The target is an Lrp/AsnC ligand binding domain-containing protein from Phyllobacteriaceae.

Target sequence: MKPVFVQLRCQPGKTYEVADALYKREIASELYSTSGDYDLLLKVYIEDGVDVGKFINDNVANIPGIVRSLTTLTFRAF

Starting antibody Fv, numbered sequentially along each chain: VH: QVQLQQSGPELVRPGVSVKISCKGSGYDSKKSFTHWVKQSHAESLEWIGVILAARDYINYNQKFKDKATMTVDISSSTAYLELARLTSEDSAIYYCARKDPGPPMYRYWGQGTLVTVSS VL: DIVMTQTPKFLLVSAGDKVTITCKASQSVGSNLTWYQQKPGQSPKLLIYYSDIRAAGVPDRFTGSGYGTDFTFTISTVQAEDLAVYFCQQNVEGPRTFGGGTKVEIK

Predicted structure:
């Protein structure tokens, strides 16, 4: 099982609300506030056979306060 | 391999409190959510709440917030459920279950702890 | 709270029969719907998660489908060992809630 990383840009003042929602959905393995073009970096484990796009749409992208997201798949841990 | 071992059955009088333990082994529990579930009879499962000790995260079902108290001892990988001022309605099997972050499933379940409240 | 309505409550079937159990959510849960099996005297066991994904080691006769509010669990050819209570659960928000269970007995 390999991690998927999601960077989230949040509406001004909504970052903590989005982070709280991610924890309440119990999907965040790790979650960090970040500098730069995105406000949050989410690490989530998605089991083989689960459609990643559907999972992100159902559990992440529908949270109020998210402006945009960037999903990064991983292939190998070193 | 992950295993959840719960404390043994409890037979108690009304008005007493009971504290149930759920000891985990096989993996680091810091990233796992511990859920508690009440089974009053064969066709009744009720979610009590969830705790993640590493982040001081705790969420109770409102039905149980005045009845149940969840805690975790990280050093022993043991979760606890305390039930206060027991009545006959609290007689049930209580399960701990663990969920890793991700898809909505309880991968690991304890064997259950029978609590019987008798007069 | 999301109410999970599970039907039927009871099925008496013969080995080899097809079993169909439905679970309806009072509001959309997307694909966040899980099916558990609980054999007599045992803890619940994960069968199907994320609506249609079989857990490791679960036989092919167990399938799930659905999205949003309407979900179906099927045992294509029931075996004697499938005698159990089956539960659906949503785990998307608020108090996590279970269906009322379906007791399956084999005659």
């Amino acid at each position: 099982m390999k991690p998927v990383f999601v960077q989230l840009r949040c509406q001004p003042g909504k970052t903590y609300e989005v982070a709280d929602a991610l924890y309440k959905r119990e999907i965040a393995s790790e979650l960090y506030s970040t500098s730069g073009d995105y406000d949050l970096l989410l690490k989530v484990y998605i089991e083989d056979g689960v459609d990643v796009g559907k999972f992100i749409n159902d559990n992440v992208a529908n949270i109020p306060g998210i402006v945009r997201s960037l999903t990064t798949l991983t292939f190998r841990a070193f | 391999q992950v295993q959840l071992q719960q404390s043994g059955p409890e037979l108690v009088r009304p008005g007493v409190s009971v504290k149930i333990s759920c000891k985990g082994s096989g993996y680091d529990s810091k990233k796992s959510f511990t859920h508690w579930v009440k089974q009053s009879h064969a066709e009744s499962l009720e979610w009590i709440g969830v705790i993640l000790a590493a982040r001081d995260y705790i969420n109770y079902n409102q039905k149980f917030k005045d009845k149940a108290t969840m805690t975790v001892d990280i050093s022993s990988s043991t979760a606890y459920l305390e039930l206060a001022r027991l009545t006959s309605e609290d007689s049930a099997i209580y399960y701990c279950a663990r969920k890793d972050p991700g898809p909505p499933m309880y991968r690991y379940w304890g064997q259950g702890t029978l609590v019987t409240v008798s007069s | 709270d999301i109410v999970m309505t599970q039907t039927p409550k009871f099925l008496l079937v013969s080995a080899g029969d097809k079993v169909t159990i439905t679970c309806k959510a009072s509001q959309s849960v997307g694909s966040n719907l899980t099916w558990y099996q609980q054999k007599p005297g045992q803890s619940p066991k994960l069968l199907i998660y994320y609506s249609d994904i079989r857990a490791a080691g679960v036989p092919d006769r167990f399938t799930g489908s659905g999205y949003g509010t309407d979900f179906t669990f099927t045992i294509s050819t029931v075996q004697a060992e499938d005698l159990a209570v089956y539960f659906c659960q949503q785990n998307v928000e608020g108090p996590r809630t279970f269906g009322g269970g379906t007791k399956v007995e084999i005659k």

All structures and binding effects described here are computed, and none is measured.

## Step 1

Compared with the parent sequence, initially the starting Fv, does VH G102→S/VL R96→Q improve predicted binding?

Result: No, predicted binding declines. In the parent, VH G102 forms a backbone-to-backbone hydrogen bond with target E26, while VL R96 makes a salt bridge to E26 and hydrogen-bonds to the target K24 backbone. The variant cannot be placed reliably. Neutral glutamine cannot keep the salt bridge, and serine may crowd the loop.

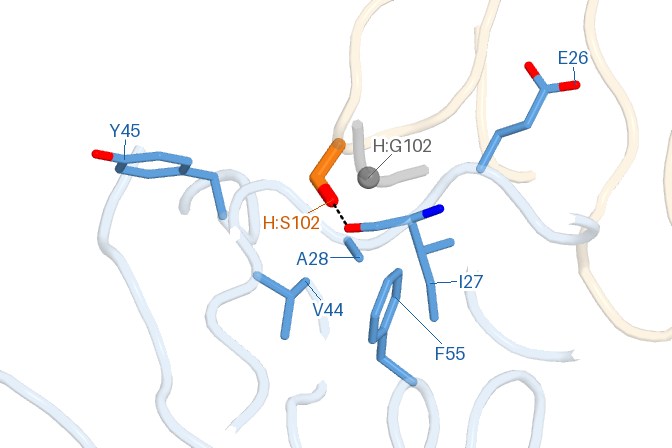
VH G102→S near target E26, I27 and A28, with the old side chain gray, the new one orange and target residues blue. Dashes in these pictures mark polar contacts in a single prediction; the description keeps to bonds found in a majority of the models.

## Step 2

Following VL E93→D, how does predicted binding compare with the parent's?

Result: It is comparable. VL E93 has no lasting contact, whereas the shorter aspartate forms a salt bridge with target R25. The new pairing brings no evident gain, so the parent stays.

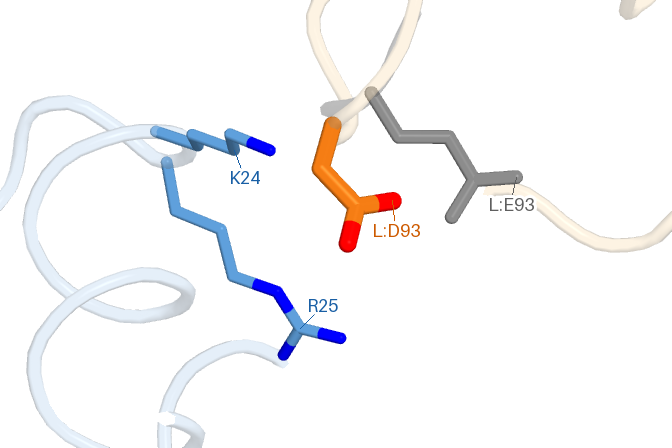
VL E93→D with target K24 and R25.

## Step 3

Could VL I53→Y/E93→D cost the binder some of its predicted grip?

Result: No, the modelled grip stays about as before. VL I53 rests against target V50; tyrosine adds contact with G49 and a hydrogen bond to the D51 backbone. VL D93 again pairs with target R25. However, VH P103 leaves target F55 and VL Y49 loses its hydrogen bond to target E47, perhaps cancelling the gains.

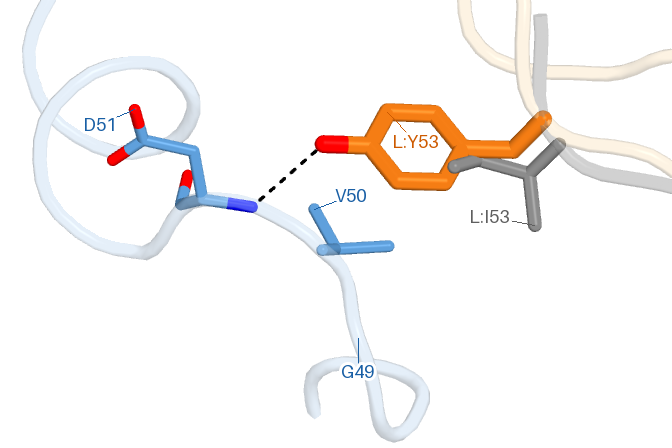
VL I53→Y with target G49, V50 and D51.

## Step 4

Is it correct that VH Y57→S/VL R96→I is predicted to outperform the parent?

Result: Incorrect; it underperforms badly in the prediction, with no dependable pose. Serine removes the VH ring that lies against target K24, and isoleucine offers no charge for target E26. Both this step and step 1 remove VL R96, suggesting that it matters, though neither isolates it.

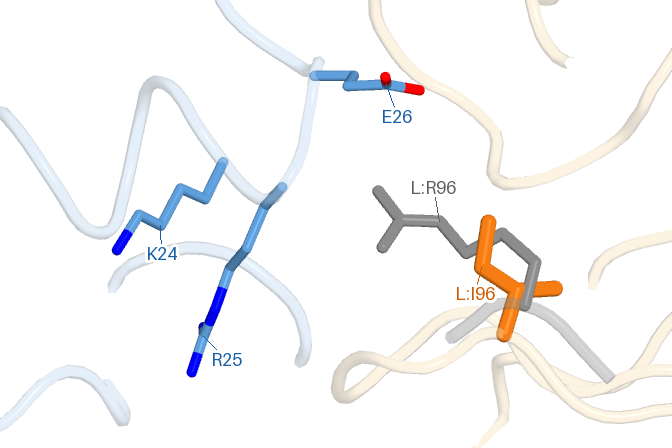
VL R96→I with target K24, R25 and E26.

## Step 5

Relative to the parent, is VH R55→Y/Y57→D predicted to bind more tightly or more loosely?

Result: Neither; predicted affinity roughly matches. VH Y55 keeps the arginine's packing against target Y23 but not its hydrogen bond. VH D57 only grazes target Y23 and K24, where tyrosine lay against K24. This patch appears tolerant.

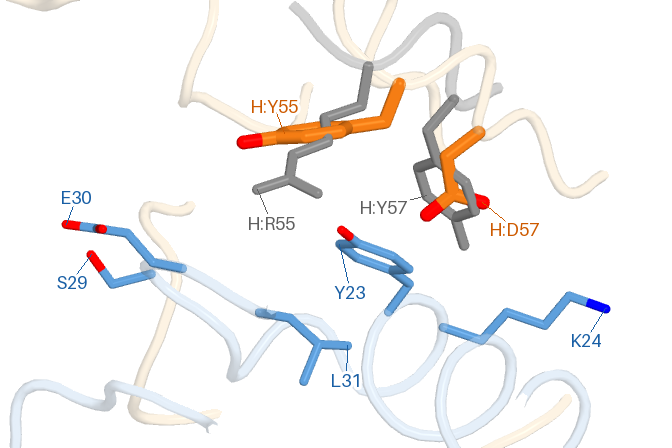
VH R55→Y/Y57→D with target Y23, K24 and S29.

## Step 6

Does VL S31→T/N32→D improve predicted binding over the parent?

Result: No, predicted binding declines sharply, and the pose becomes uncertain. In the parent, VL S31 and N32 hydrogen-bond to target K54 and N59, respectively. Aspartate cannot donate a hydrogen bond as asparagine does and may be repelled by target D58; threonine's extra methyl could also interfere.

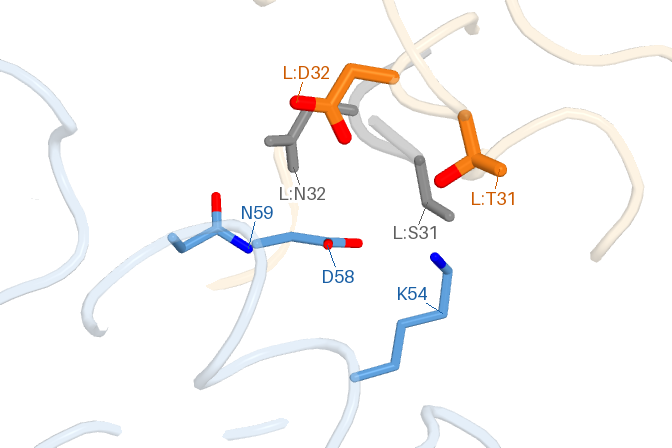
VL S31→T/N32→D with target K54, D58 and N59.

## Step 7

Following VH D100→E/VL G30→Y, how does the binder fare in the prediction?

Result: It is predicted to bind better and becomes the parent sequence. VL G30 only brushes target D58, whereas tyrosine lies against D58 and N62 and hydrogen-bonds to N62. VH position 100 skims target E26 with either acid, and VL Y50 loses a hydrogen bond to the target F55 backbone. The added ring surface is a plausible explanation, but neither mutation is tested alone.

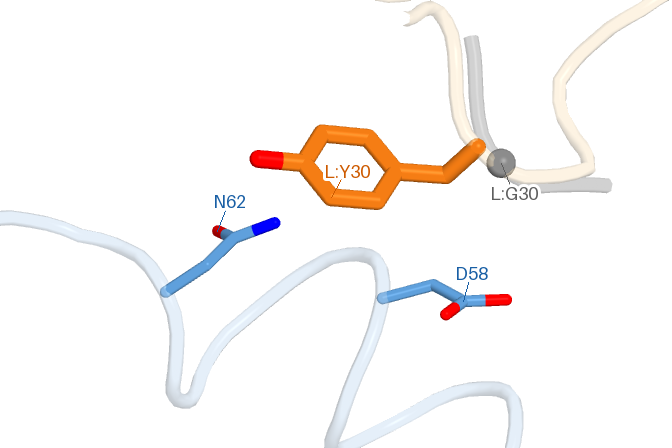
VL G30→Y with target D58 and N62.

## Step 8

Could VH G102→Y/VL Y30→I weaken the predicted grip?

Result: Yes, the modelled grip loosens greatly. VH Y102 contacts target I46, V50 and F55, and its backbone bonds to E47 instead of E26. VH P101 leaves target A28 and S29, and VH P103 shifts from target F55 to E47 and V50. VL I30 keeps target D58 but loses N62. The new hydrophobic contacts seem to come at the price of displacing CDR-H3.

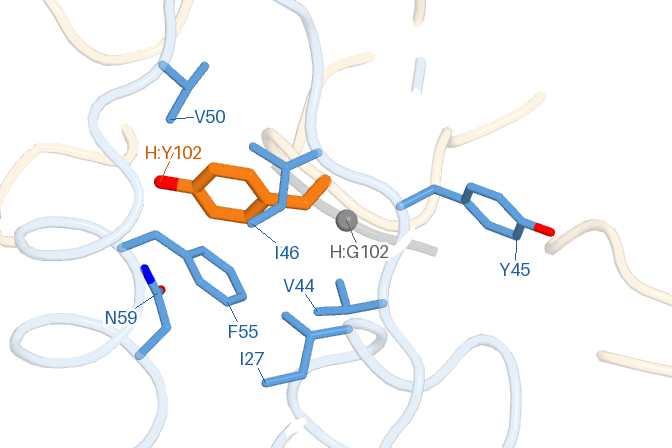
VH G102→Y with target I46, V50 and F55.

## Step 9

Is it correct to expect VH F33→Y to outperform the parent?

Result: Incorrect; predicted binding is on par. Either ring sits against target E26, and the added hydroxyl finds no target partner. The parent keeps phenylalanine.

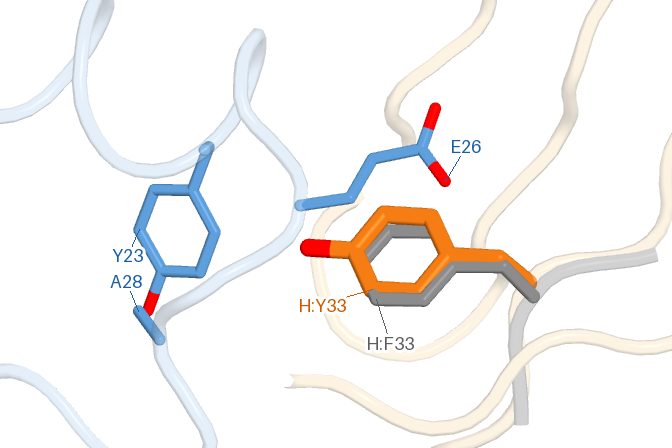
VH F33→Y with target Y23, E26 and A28.

## Step 10

Is VH K99→R/VL Y49→K predicted to be a tighter or a looser binder than the parent?

Result: Looser, in the model. VH R99 keeps lysine's packing and its hydrogen bond to the target E26 backbone, but loses the salt bridge to E26. VL K49 swaps tyrosine's hydrogen bond to target E47 for a salt bridge. Hydrogen bonds also vanish from VH G102 to target E26, VL Y30 to target N62 and VL S31 to target K54. The bulkier arginine may fit poorly around E26, although either mutation could be responsible.

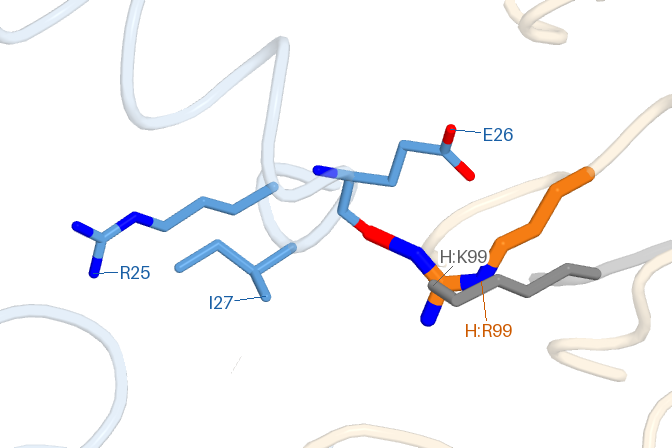
VH K99→R with target R25, E26 and I27.

## Step 11

Compared with the parent, does VH F33→Y/M105→Y improve predicted binding?

Result: No, predicted binding is on a par. VH Y33 stays against target E26 and now hydrogen-bonds to the target Y23 backbone. VH Y105 hydrogen-bonds to target E47, which methionine hardly reaches. Losses elsewhere may offset this: VH P103, VL Y30 and VL Y50 give up packing or hydrogen bonds with target F55, N62 and D58, respectively.

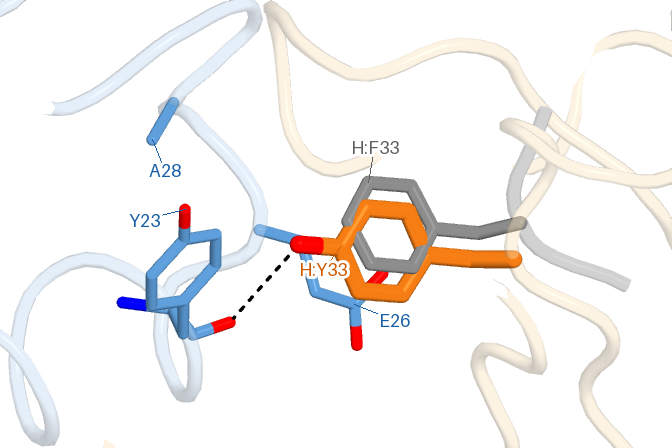
VH F33→Y with target Y23, E26 and A28.

## Step 12

Following VH P101→I/VL E93→D, how does predicted binding compare with the parent's?

Result: It is better, and both mutations enter the parent sequence. VH I101 keeps proline's contacts with target I27 and A28 but drops S29. VL E93 already pairs with target R25 in this parent, as does D93. VL S31 switches from target K54 to D58, and VL Y30 loses its hydrogen bond to target N62. The contacts do not clearly explain the gain. Isoleucine may suit the nonpolar patch, and VL E93→D was neutral earlier, but neither is isolated in this background.

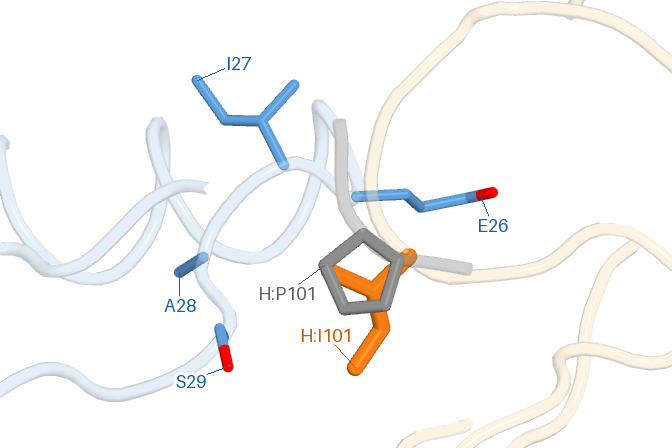
VH P101→I with target I27, A28 and S29.

## Step 13

Could VH P103→D/VL N32→Y cost the binder some predicted grip?

Result: Yes, the modelled grip loosens greatly, and no convincing pose emerges. VH P103 rests against target E47, which an aspartate would probably repel. VL N32 hydrogen-bonds to target N59, where a tyrosine may be too large.

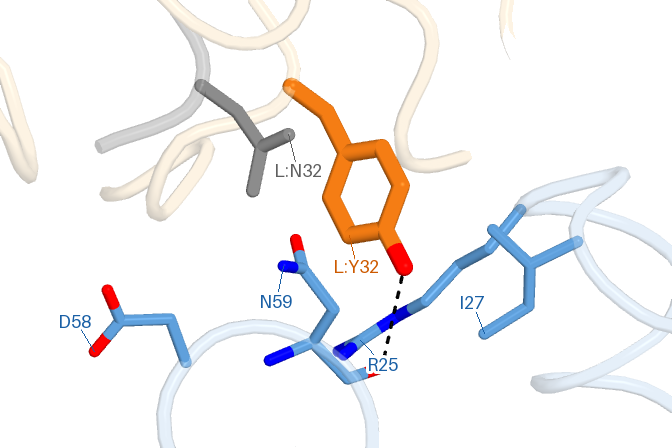
VL N32→Y with target R25, D58 and N59.

## Step 14

Is it correct that VH F33→A/VL Y49→D outperforms the parent in predicted binding?

Result: Incorrect; it is predicted to do far worse. VH A33 scarcely reaches target E26, which the phenyl ring covered. VL D49 loses tyrosine's packing and hydrogen bond with target E47. Each mutation strips a ring from beside a glutamate, and the aspartate probably adds repulsion.

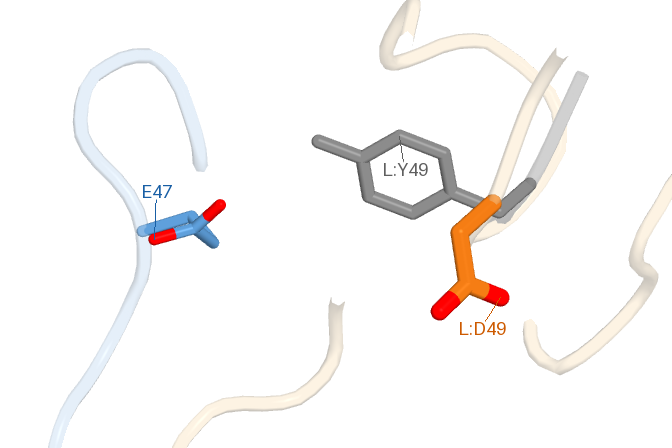
VL Y49→D with target E47.

## Step 15

Relative to the parent, is VH M105→Y predicted to bind more tightly or more loosely?

Result: Tighter in the prediction, so it is carried forward. Methionine only brushes target E47, while tyrosine both lies against it and hydrogen-bonds to it, although VL Y49 gives up its own packing there. This mutation earns the credit alone, probably because the ring covers the glutamate while the hydroxyl engages it. Its neutral showing in step 11 came with VH F33→Y and an earlier parent.

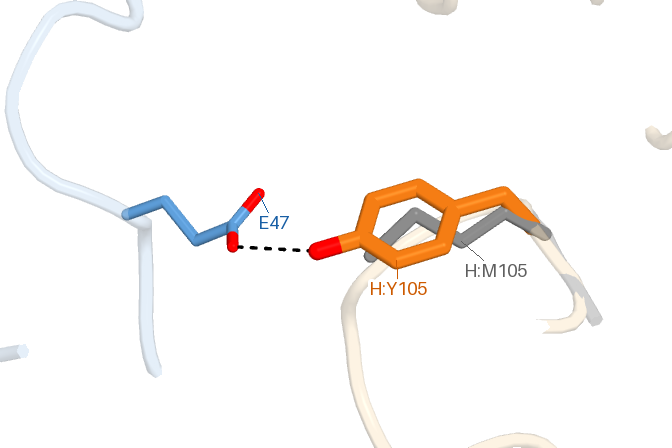
VH M105→Y with target E47.

## Step 16

Does VH F33→Y improve predicted binding over the present parent?

Result: No, predicted binding declines. The ring still lies against target E26, but VH R55 loses its hydrogen bonds to the target A28 and S29 backbone, and VL D93 loses its salt bridge to target R25. The mutation was neutral in step 9, so the hydroxyl's effect seems to depend on the surrounding residues.

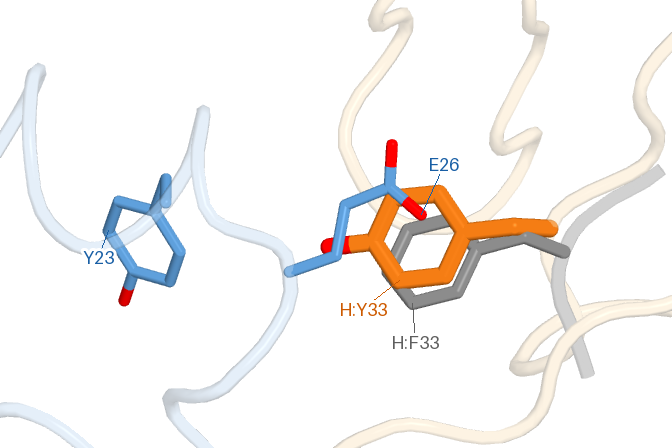
VH F33→Y with target Y23 and E26.

## What the predictions favor

The best design comes from step 15 and carries VH D100→E/P101→I/M105→Y and VL G30→Y/E93→D. It is predicted to bind far better than the start, with a moderately confident interface.

Final sequence: VH: QVQLQQSGPELVRPGVSVKISCKGSGYDSKKSFTHWVKQSHAESLEWIGVILAARDYINYNQKFKDKATMTVDISSSTAYLELARLTSEDSAIYYCARKEIGPPYYRYWGQGTLVTVSS VL: DIVMTQTPKFLLVSAGDKVTITCKASQSVYSNLTWYQQKPGQSPKLLIYYSDIRAAGVPDRFTGSGYGTDFTFTISTVQAEDLAVYFCQQNVDGPRTFGGGTKVEIK

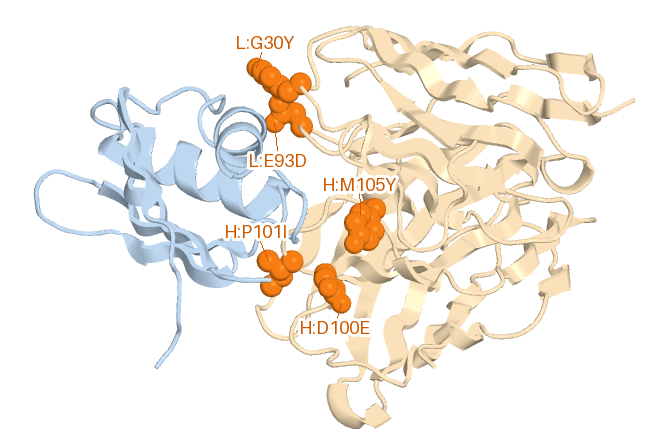
The whole final complex, with the target pale blue, the binder pale orange and side chains that differ from the start as orange spheres.

The predictions favor surrounding target E26 with positive charges at VH K99 and VL R96, a hydrogen bond from VH H35, a phenyl ring at VH F33 and the backbone of a glycine at VH 102. Beside these, nonpolar VH I101 covers target I27 and A28, and an acid at VL 93 meets target R25.

Target E47 appears to suit tyrosines at VH 105 and VL 49, with proline at VH 103. Along the helix bearing target D58 and N59, the predictions favor tyrosine at VL 30 and small, neutral polar residues at VL 31 and 32. VL Y67 also engages target D58, while VL Y50 and I53 cover the hydrophobic patch around target V50.

The predictions argue against acids facing target E47 or D58, side chains at VH 102, bulk at VL 32 and replacing VH K99 or VL R96, though these warnings all rest on paired mutations. Extra contacts alone are a poor guide, since they often come with losses elsewhere.